Nanobody variants against a TrkA-C domain

An isoleucine on a loop, between a glutamate and a lysine a little way along the chain, marked the binding site on this TrkA-C domain-containing protein from Thermoanaerobacterium. Neighboring strands added a surface of leucines and valines edged with charges.

Target: MANVDESDDVAKILFEMPVAVGSFVDGKKLKDIEWPHSCLVVGIKRGGKEIIPKGNTKILAGDYIVLLGNEKDVVDIKNNIRKMTEI

Starting nanobody: QVQLVETGGGLVQPGGSLKLSCAASGSTSNIILMGWYRQAPGKQRELVATMVGEFRQYSEDSVKGRFTISRDNAKNTVYLQMNSLKPEDTAVYYCNADKNPVLGEEYWGQGTQVTVSS

In silico complex, binder last:
Amino acid sequence: MANVDESDDVAKILFEMPVAVGSFVDGKKLKDIEWPHSCLVVGIKRGGKEIIPKGNTKILAGDYIVLLGNEKDVVDIKNNIRKMTEI
Amino acid sequence: QVQLVETGGGLVQPGGSLKLSCAASGSTSNIILMGWYRQAPGKQRELVATMVGEFRQYSEDSVKGRFTISRDNAKNTVYLQMNSLKPEDTAVYYCNADKNPVLGEEYWGQGTQVTVSS
Repeated sequence: MANVDESDDVAKILFEMPVAVGSFVDGKKLKDIEWPHSCLVVGIKRGGKEIIPKGNTKILAGDYIVLLGNEKDVVDIKNNIRKMTEI
Repeated sequence: QVQLVETGGGLVQPGGSLKLSCAASGSTSNIILMGWYRQAPGKQRELVATMVGEFRQYSEDSVKGRFTISRDNAKNTVYLQMNSLKPEDTAVYYCNADKNPVLGEEYWGQGTQVTVSS
């Protein structure tokens, strides 16, 4: 970052969440999903390749969604994401 | 609200090197993705390399081992070091910055020409 954020005691981390066959997000565009406000989708891993996400990018079963969030929020983010990515 | 200015393009012989720079100005504090795309004549724009903050780099297979992306946060600048250049690397190289990929809050530079020719 070019500047220290006003909340520089808040560490950010990247993490990945797998997408299950038949889950709510399977086949949906990223922009059509209500993502937790505390995270950003910053990548999709598919078949050994990384896809740079766009709003029109569809999630497919077998993907890993790459998320960026504050470390303090990660448990809550993962819980909310699992509701959408698991059966 | 974000302006991107690319520099460093030019004409180079095969096997040569160039370093591209992209300086961002304006509302830069929340840029999450910053990187490079290229477009060769008659082809669609393709991703070359991008960084997610300071955490993760991605490079296309065709440039892995030859191109290195890096970032100087103090200068709001991203760099693309291009080594072992080949004629197929000839393209206009565009800087891209994105504040929220899902919402499409992205910005583009005007591009810099890279020509690899004997």

None of these binders was made or assayed, and all structures and outcomes were computed. Numbering ran sequentially along each chain, without an antibody scheme. Substituted residues belonged to the binder and their contact partners to the target. The starting nanobody was the first working design.

The first variant combined Glu54Thr, Phe55Asn and Pro101Glu. Glu54 had no lasting contact, Phe55 lay against target Leu14 and Leu68, and Pro101 met Pro53 and hydrogen-bonded to Gly55 through its backbone. With these substitutions, predicted affinity fell sharply. No reliable complex emerged, perhaps because two nonpolar contacts had turned polar.

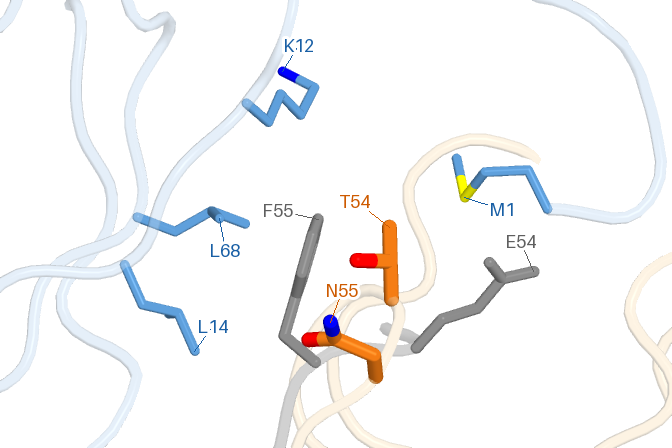
Phe55Asn and Glu54Thr laid onto the earlier pose near target Lys12, Leu14 and Leu68, with old side chains gray, new ones orange and target residues blue. Throughout, dashed lines are the polar contacts of just the one model drawn; the text counts only contacts that most of the models share.

Thr50Val, Pro101Leu and Val102Ile changed residues touching, respectively, target Ile52, Pro53 and a pocket of Leu30, Lys31 and Val41. Their modelled effect was to weaken binding greatly. The binder could not be placed reliably, hinting that hydrophobicity alone was insufficient in CDR3.

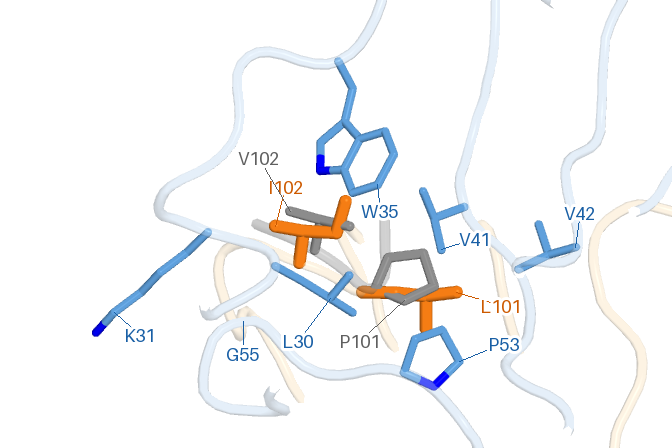
Val102Ile and Pro101Leu near target Leu30, Val41 and Pro53.

Next came Arg56Pro, Tyr58Glu and Val102Leu. Arg56 had salt bridges to target Glu16 and Glu50, Tyr58 rested on Glu50, and Val102 occupied the pocket. Against the working design, predicted binding was judged worse. The pose was uncertain, though Glu58 might have repelled target Glu50.

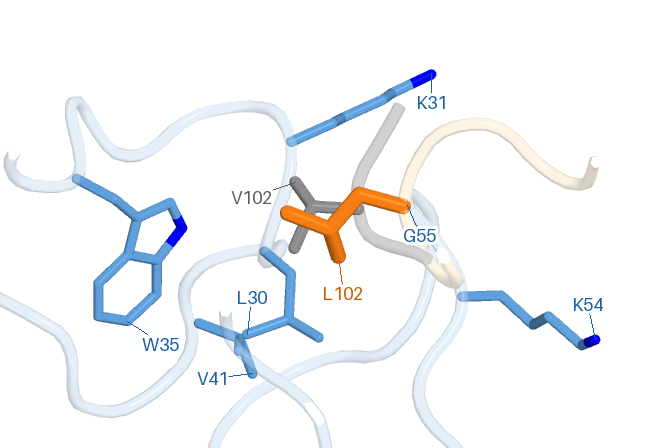
Val102Leu near target Leu30, Lys31 and Val41.

Arg56Pro was then joined by Gln57Lys and Asp98Asn. Besides its salt bridges, Arg56 touched target Val66 and sat near the positive Lys45. Gln57 had no stable partner, and Asp98 grazed Lys54. Predicted affinity rose greatly, and this became the working design. The binder repositioned, with Pro56 and Asn98 free of the target, while Lys57 touched Leu14 and paired with Glu50, still near Lys45. Moving the positive charge may have allowed a better fit, but no substitution was isolated.

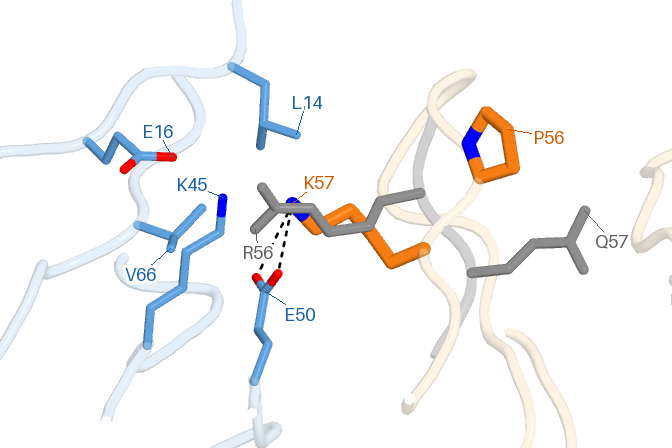
Gln57Lys and Arg56Pro near target Glu16, Lys45 and Glu50.

Val52Phe, Lys99Val and Pro101Ile followed. Val52 lay on target Val42, Lys99 brushed Leu40, and Pro101 now met Leu40 and Ile52. The computed result was much weaker binding. No dependable pose formed, possibly through crowding by Phe52 or loss of the proline's rigidity.

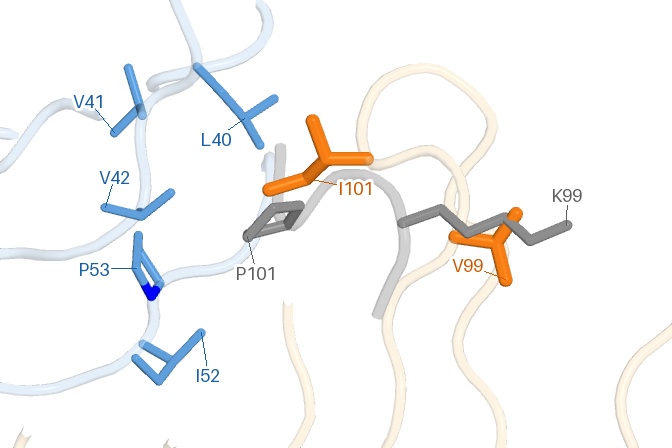
Pro101Ile and Lys99Val laid onto the earlier pose near target Leu40 and Ile52.

Ile32Val trimmed a CDR1 residue touching target Glu6 and Leu40, while Gly53Phe added a ring where CDR2 had no lasting contact. Predicted binding was judged better, and both were carried forward. Val32 kept Leu40, Phe53 reached Lys12 and Leu68, and binder Val52 also gained Leu68. The ring plausibly covered unused nonpolar surface, although the trim may have contributed.

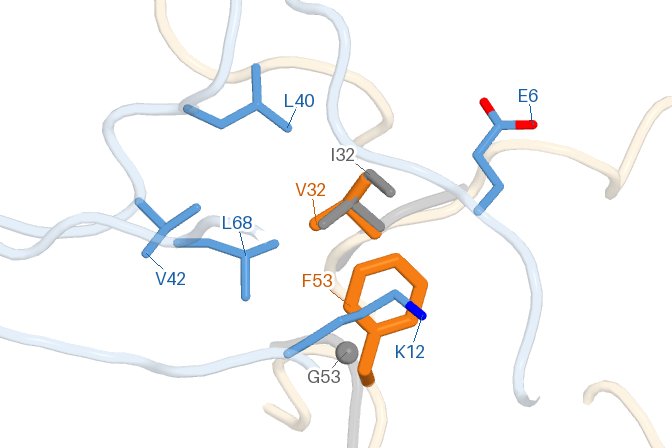
Ile32Val and Gly53Phe near target Lys12, Leu40 and Leu68.

Ser59Tyr and Val102Pro altered two residues with backbone hydrogen bonds, to target Glu50 and Gly55 respectively. Expected affinity dropped steeply. Pro102 kept its bond and exchanged Lys31 for Pro53 and Lys54, but Tyr59 lost contact. The missing bond to Glu50 may have loosened CDR2.

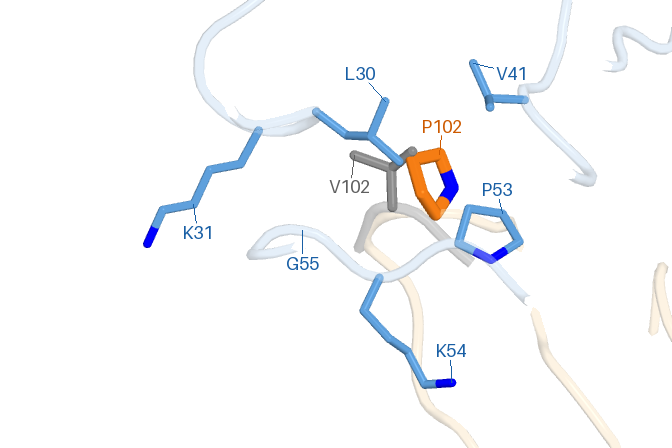
Val102Pro near target Leu30, Val41 and Gly55.

Thr50Ile and Val102Tyr enlarged the residues on target Ile52 and in the Leu30 pocket. In the model, they weakened binding greatly. Ile50 kept its contact, and Tyr102 reached Trp35 and Leu40 and hydrogen-bonded to the Val41 backbone. However, the binder moved and its Leu33 left Val42 and Ile52, suggesting that the added bulk cost contacts elsewhere.

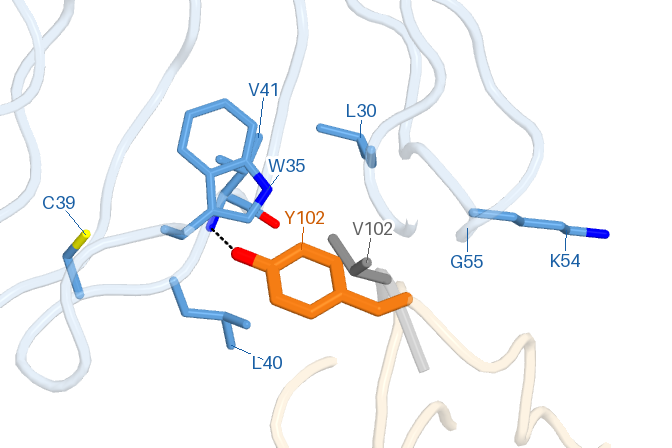
Val102Tyr near target Leu30, Trp35 and Val41.

The next variant carried Leu33Asn, Val52Thr and Tyr58Lys. Leu33 touched target Val42 and Ile52, Val52 touched Val42 and Leu68, and Tyr58 skimmed Glu50. Its predicted binding was judged far worse. No convincing complex was found, and the polar groups of Asn33 and Thr52 probably suited this hydrophobic surface poorly.

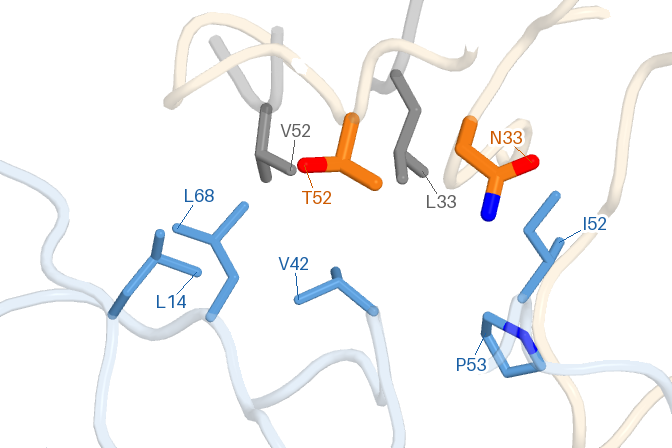
Val52Thr and Leu33Asn near target Val42, Ile52 and Leu68.

Thr50Tyr, Ser59Arg and Val102Gln changed the residues meeting target Ile52, the Glu50 backbone and the pocket. Predicted affinity decreased greatly. Tyr50 hydrogen-bonded to Glu50 and Gln102 to the Lys31 backbone, but the backbone bonds from positions 59 and 102 to Glu50 and Gly55 vanished. The new bonds apparently did not compensate.

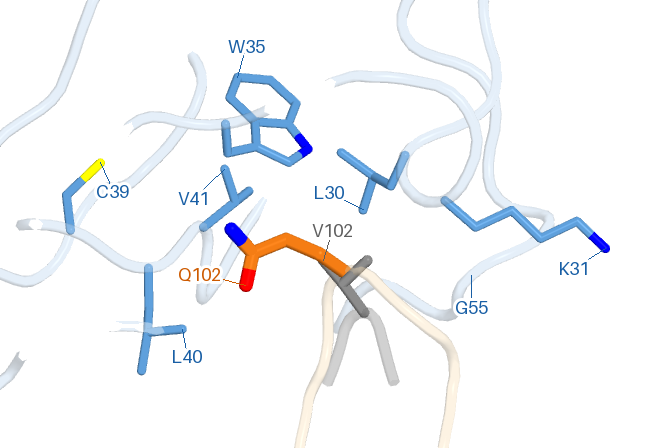
Val102Gln near target Lys31, Trp35 and Val41.

Phe53Pro, Tyr58Met and Glu106Pro came next. Phe53 covered target Lys12 and Leu68, Tyr58 grazed Glu50, and Glu106 formed a salt bridge with Lys54. Their computed effect was a large loss of binding. In an altered pose, Met58 met Glu50 and Ile52, but neither proline held the target. Losing both the ring and the salt bridge was a likely cause.

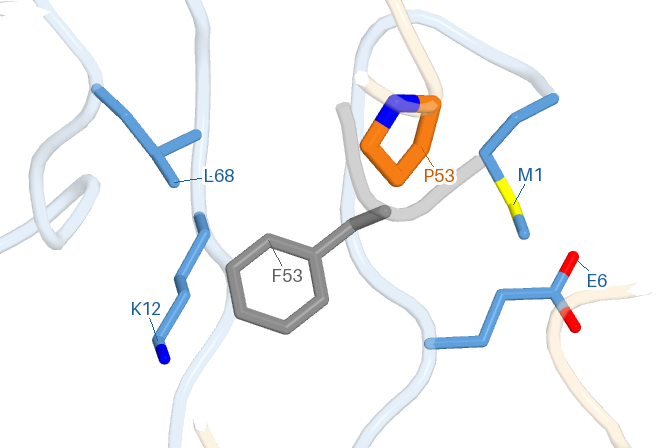
Phe53Pro near target Lys12 and Leu68.

Leu33Met, Asn98Asp and Asn100Asp replaced a leucine on target Val42 and Ile52 and two asparagines that brushed Ile52 and Leu40, respectively. Modelled binding was judged far worse. Asp98 paired with Lys54, but Met33 traded Ile52 for Pro53 and Asp100 made no lasting contact. A charge beside Leu40 may have been costly.

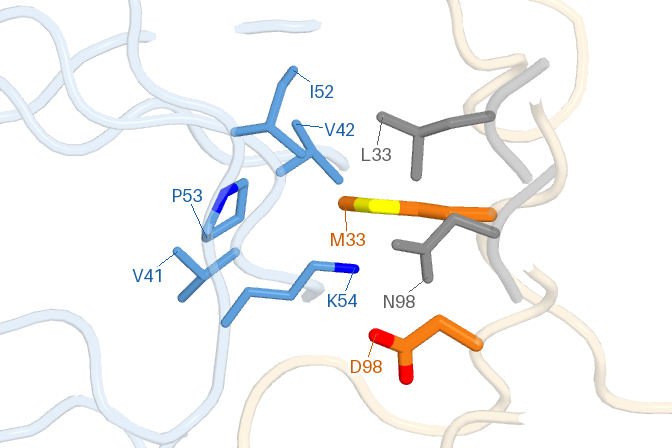
Leu33Met and Asn98Asp near target Val42, Ile52 and Lys54.

Leu33Tyr and Tyr58Leu revisited the contact with target Val42 and Ile52 and the light touch on Glu50. Expected affinity fell sharply. Tyr33 kept both partners and hydrogen-bonded to the Val42 backbone, while Leu58 lost contact. Binder Thr50 left Ile52 and Ser59 lost its bond to Glu50, suggesting that CDR2 had been displaced.

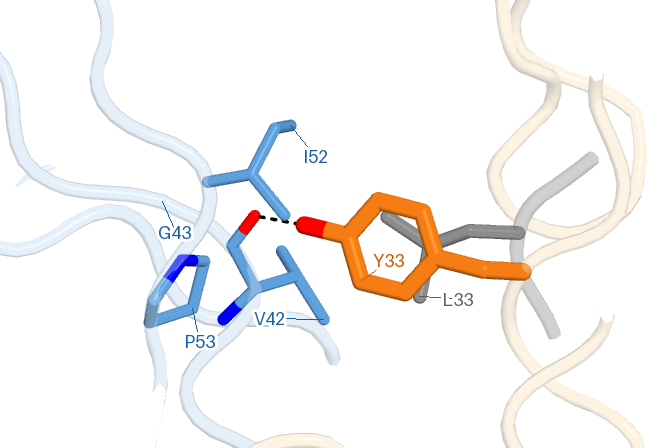
Leu33Tyr near target Val42 and Ile52.

Asn30Asp and Val102Leu changed a residue touching target Glu6 and the pocket valine. They left predicted binding about as it was, and the working design stayed. Asp30 lost contact, while Leu102 lay against Leu30, Val41 and Gly55 without the backbone bond. The pocket seemed to tolerate leucine, making Tyr58Glu the likelier culprit in the third variant.

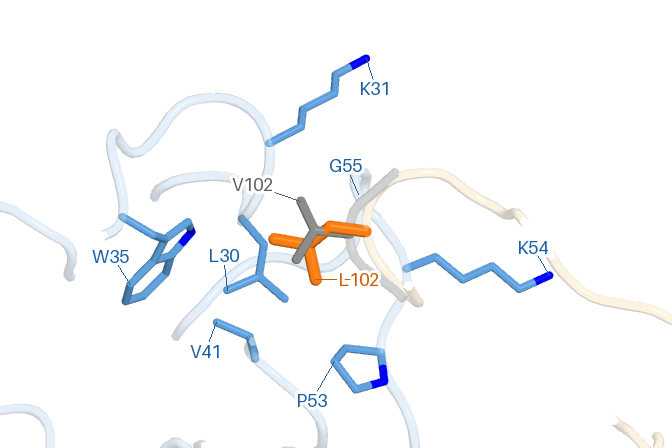
Val102Leu near target Leu30, Val41 and Gly55.

Asn30Arg, Phe53Trp and Phe55Arg were then combined. Asn30 touched target Glu6, Phe53 covered Lys12 and Leu68, and Phe55 lay along Lys12, Ile13 and Leu14. Predicted binding was judged better, and this became the working design. Arg30 had no stable partner, Trp53 extended to Leu14, and Arg55 kept Leu14 while pairing with Glu50, despite nearby Lys45. As the binder resettled, its Val32 gained Val42 and Leu68, and its Leu33 left Val42 and Ile52. The broader ring and the salt bridge could each have helped.

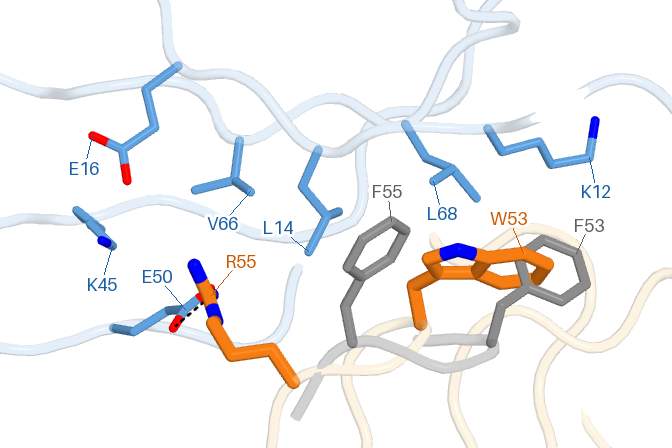
Phe53Trp and Phe55Arg near target Leu14, Glu50 and Leu68.

Asn100Gly and Pro101Gly removed side chains resting on target Leu40 and Pro53. Computed affinity decreased greatly. No reliable pose remained, perhaps because two glycines left CDR3 too flexible and with little to pack.

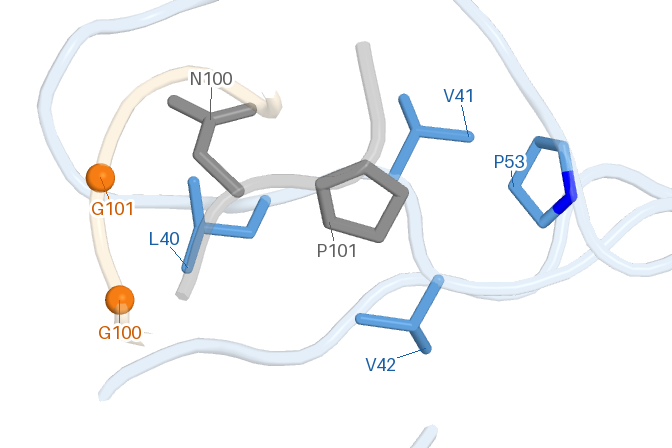
Pro101Gly and Asn100Gly laid onto the earlier pose near target Leu40 and Pro53.

Lys57Thr and Pro101Ile changed a lysine that touched target Glu50 and Ile52 and hydrogen-bonded to the Glu50 backbone, and the proline on Pro53. They were predicted to weaken binding greatly. Thr57 retained only a touch on Glu50 and Ile101 added Val42, but the binder moved and its Trp53 left Leu14 and Leu68. Either substitution might have unseated the ring.

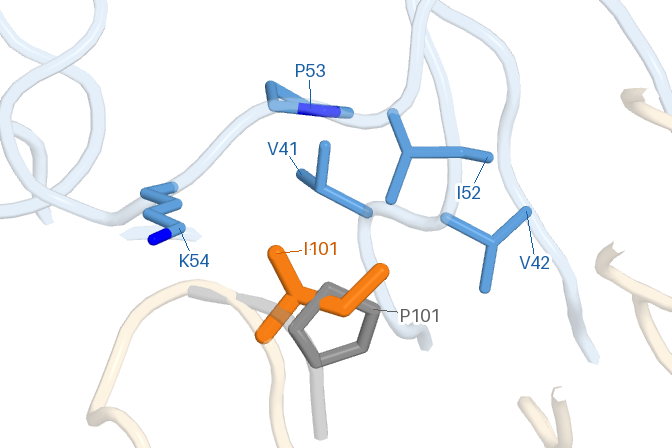
Pro101Ile near target Val42 and Pro53.

The best design overall carried Asn30Arg, Ile32Val, Gly53Trp, Phe55Arg, Arg56Pro, Gln57Lys and Asp98Asn. It had a confidently modelled interface and far better predicted binding than the start.

Final nanobody: QVQLVETGGGLVQPGGSLKLSCAASGSTSRIVLMGWYRQAPGKQRELVATMVWERPKYSEDSVKGRFTISRDNAKNTVYLQMNSLKPEDTAVYYCNANKNPVLGEEYWGQGTQVTVSS

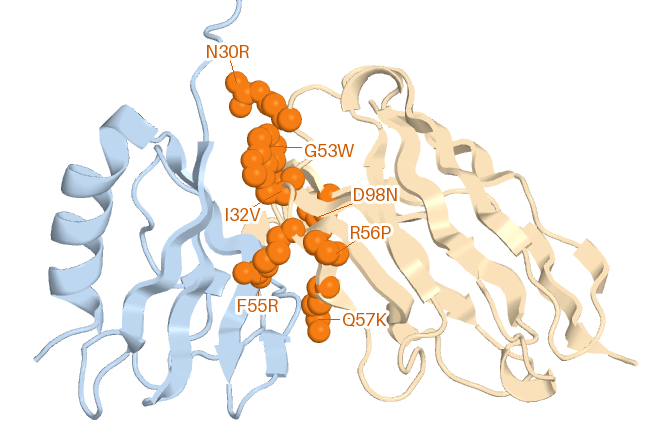
The final complex, with the target pale blue, the binder pale orange and side chains differing from the start as orange spheres.

The predictions favored compact hydrophobic side chains at binder positions 32 and 52 over target Leu40, Val42 and Leu68, and a broad aromatic at 53 over Lys12, Leu14 and Leu68. Long positive side chains at 55 and 57 suited target Glu50 and its nonpolar neighbors. In CDR3, they favored Asn100 on target Leu40, Pro101 on Pro53, and valine or leucine at 102 against Leu30 and Val41. They disfavored variants that replaced binder Leu33, Thr50, Tyr58, Ser59 or Pro101, made position 52 polar or bulky, or put proline, tyrosine or glutamine at 102. Because substitutions always came in groups, these preferences remained inferences.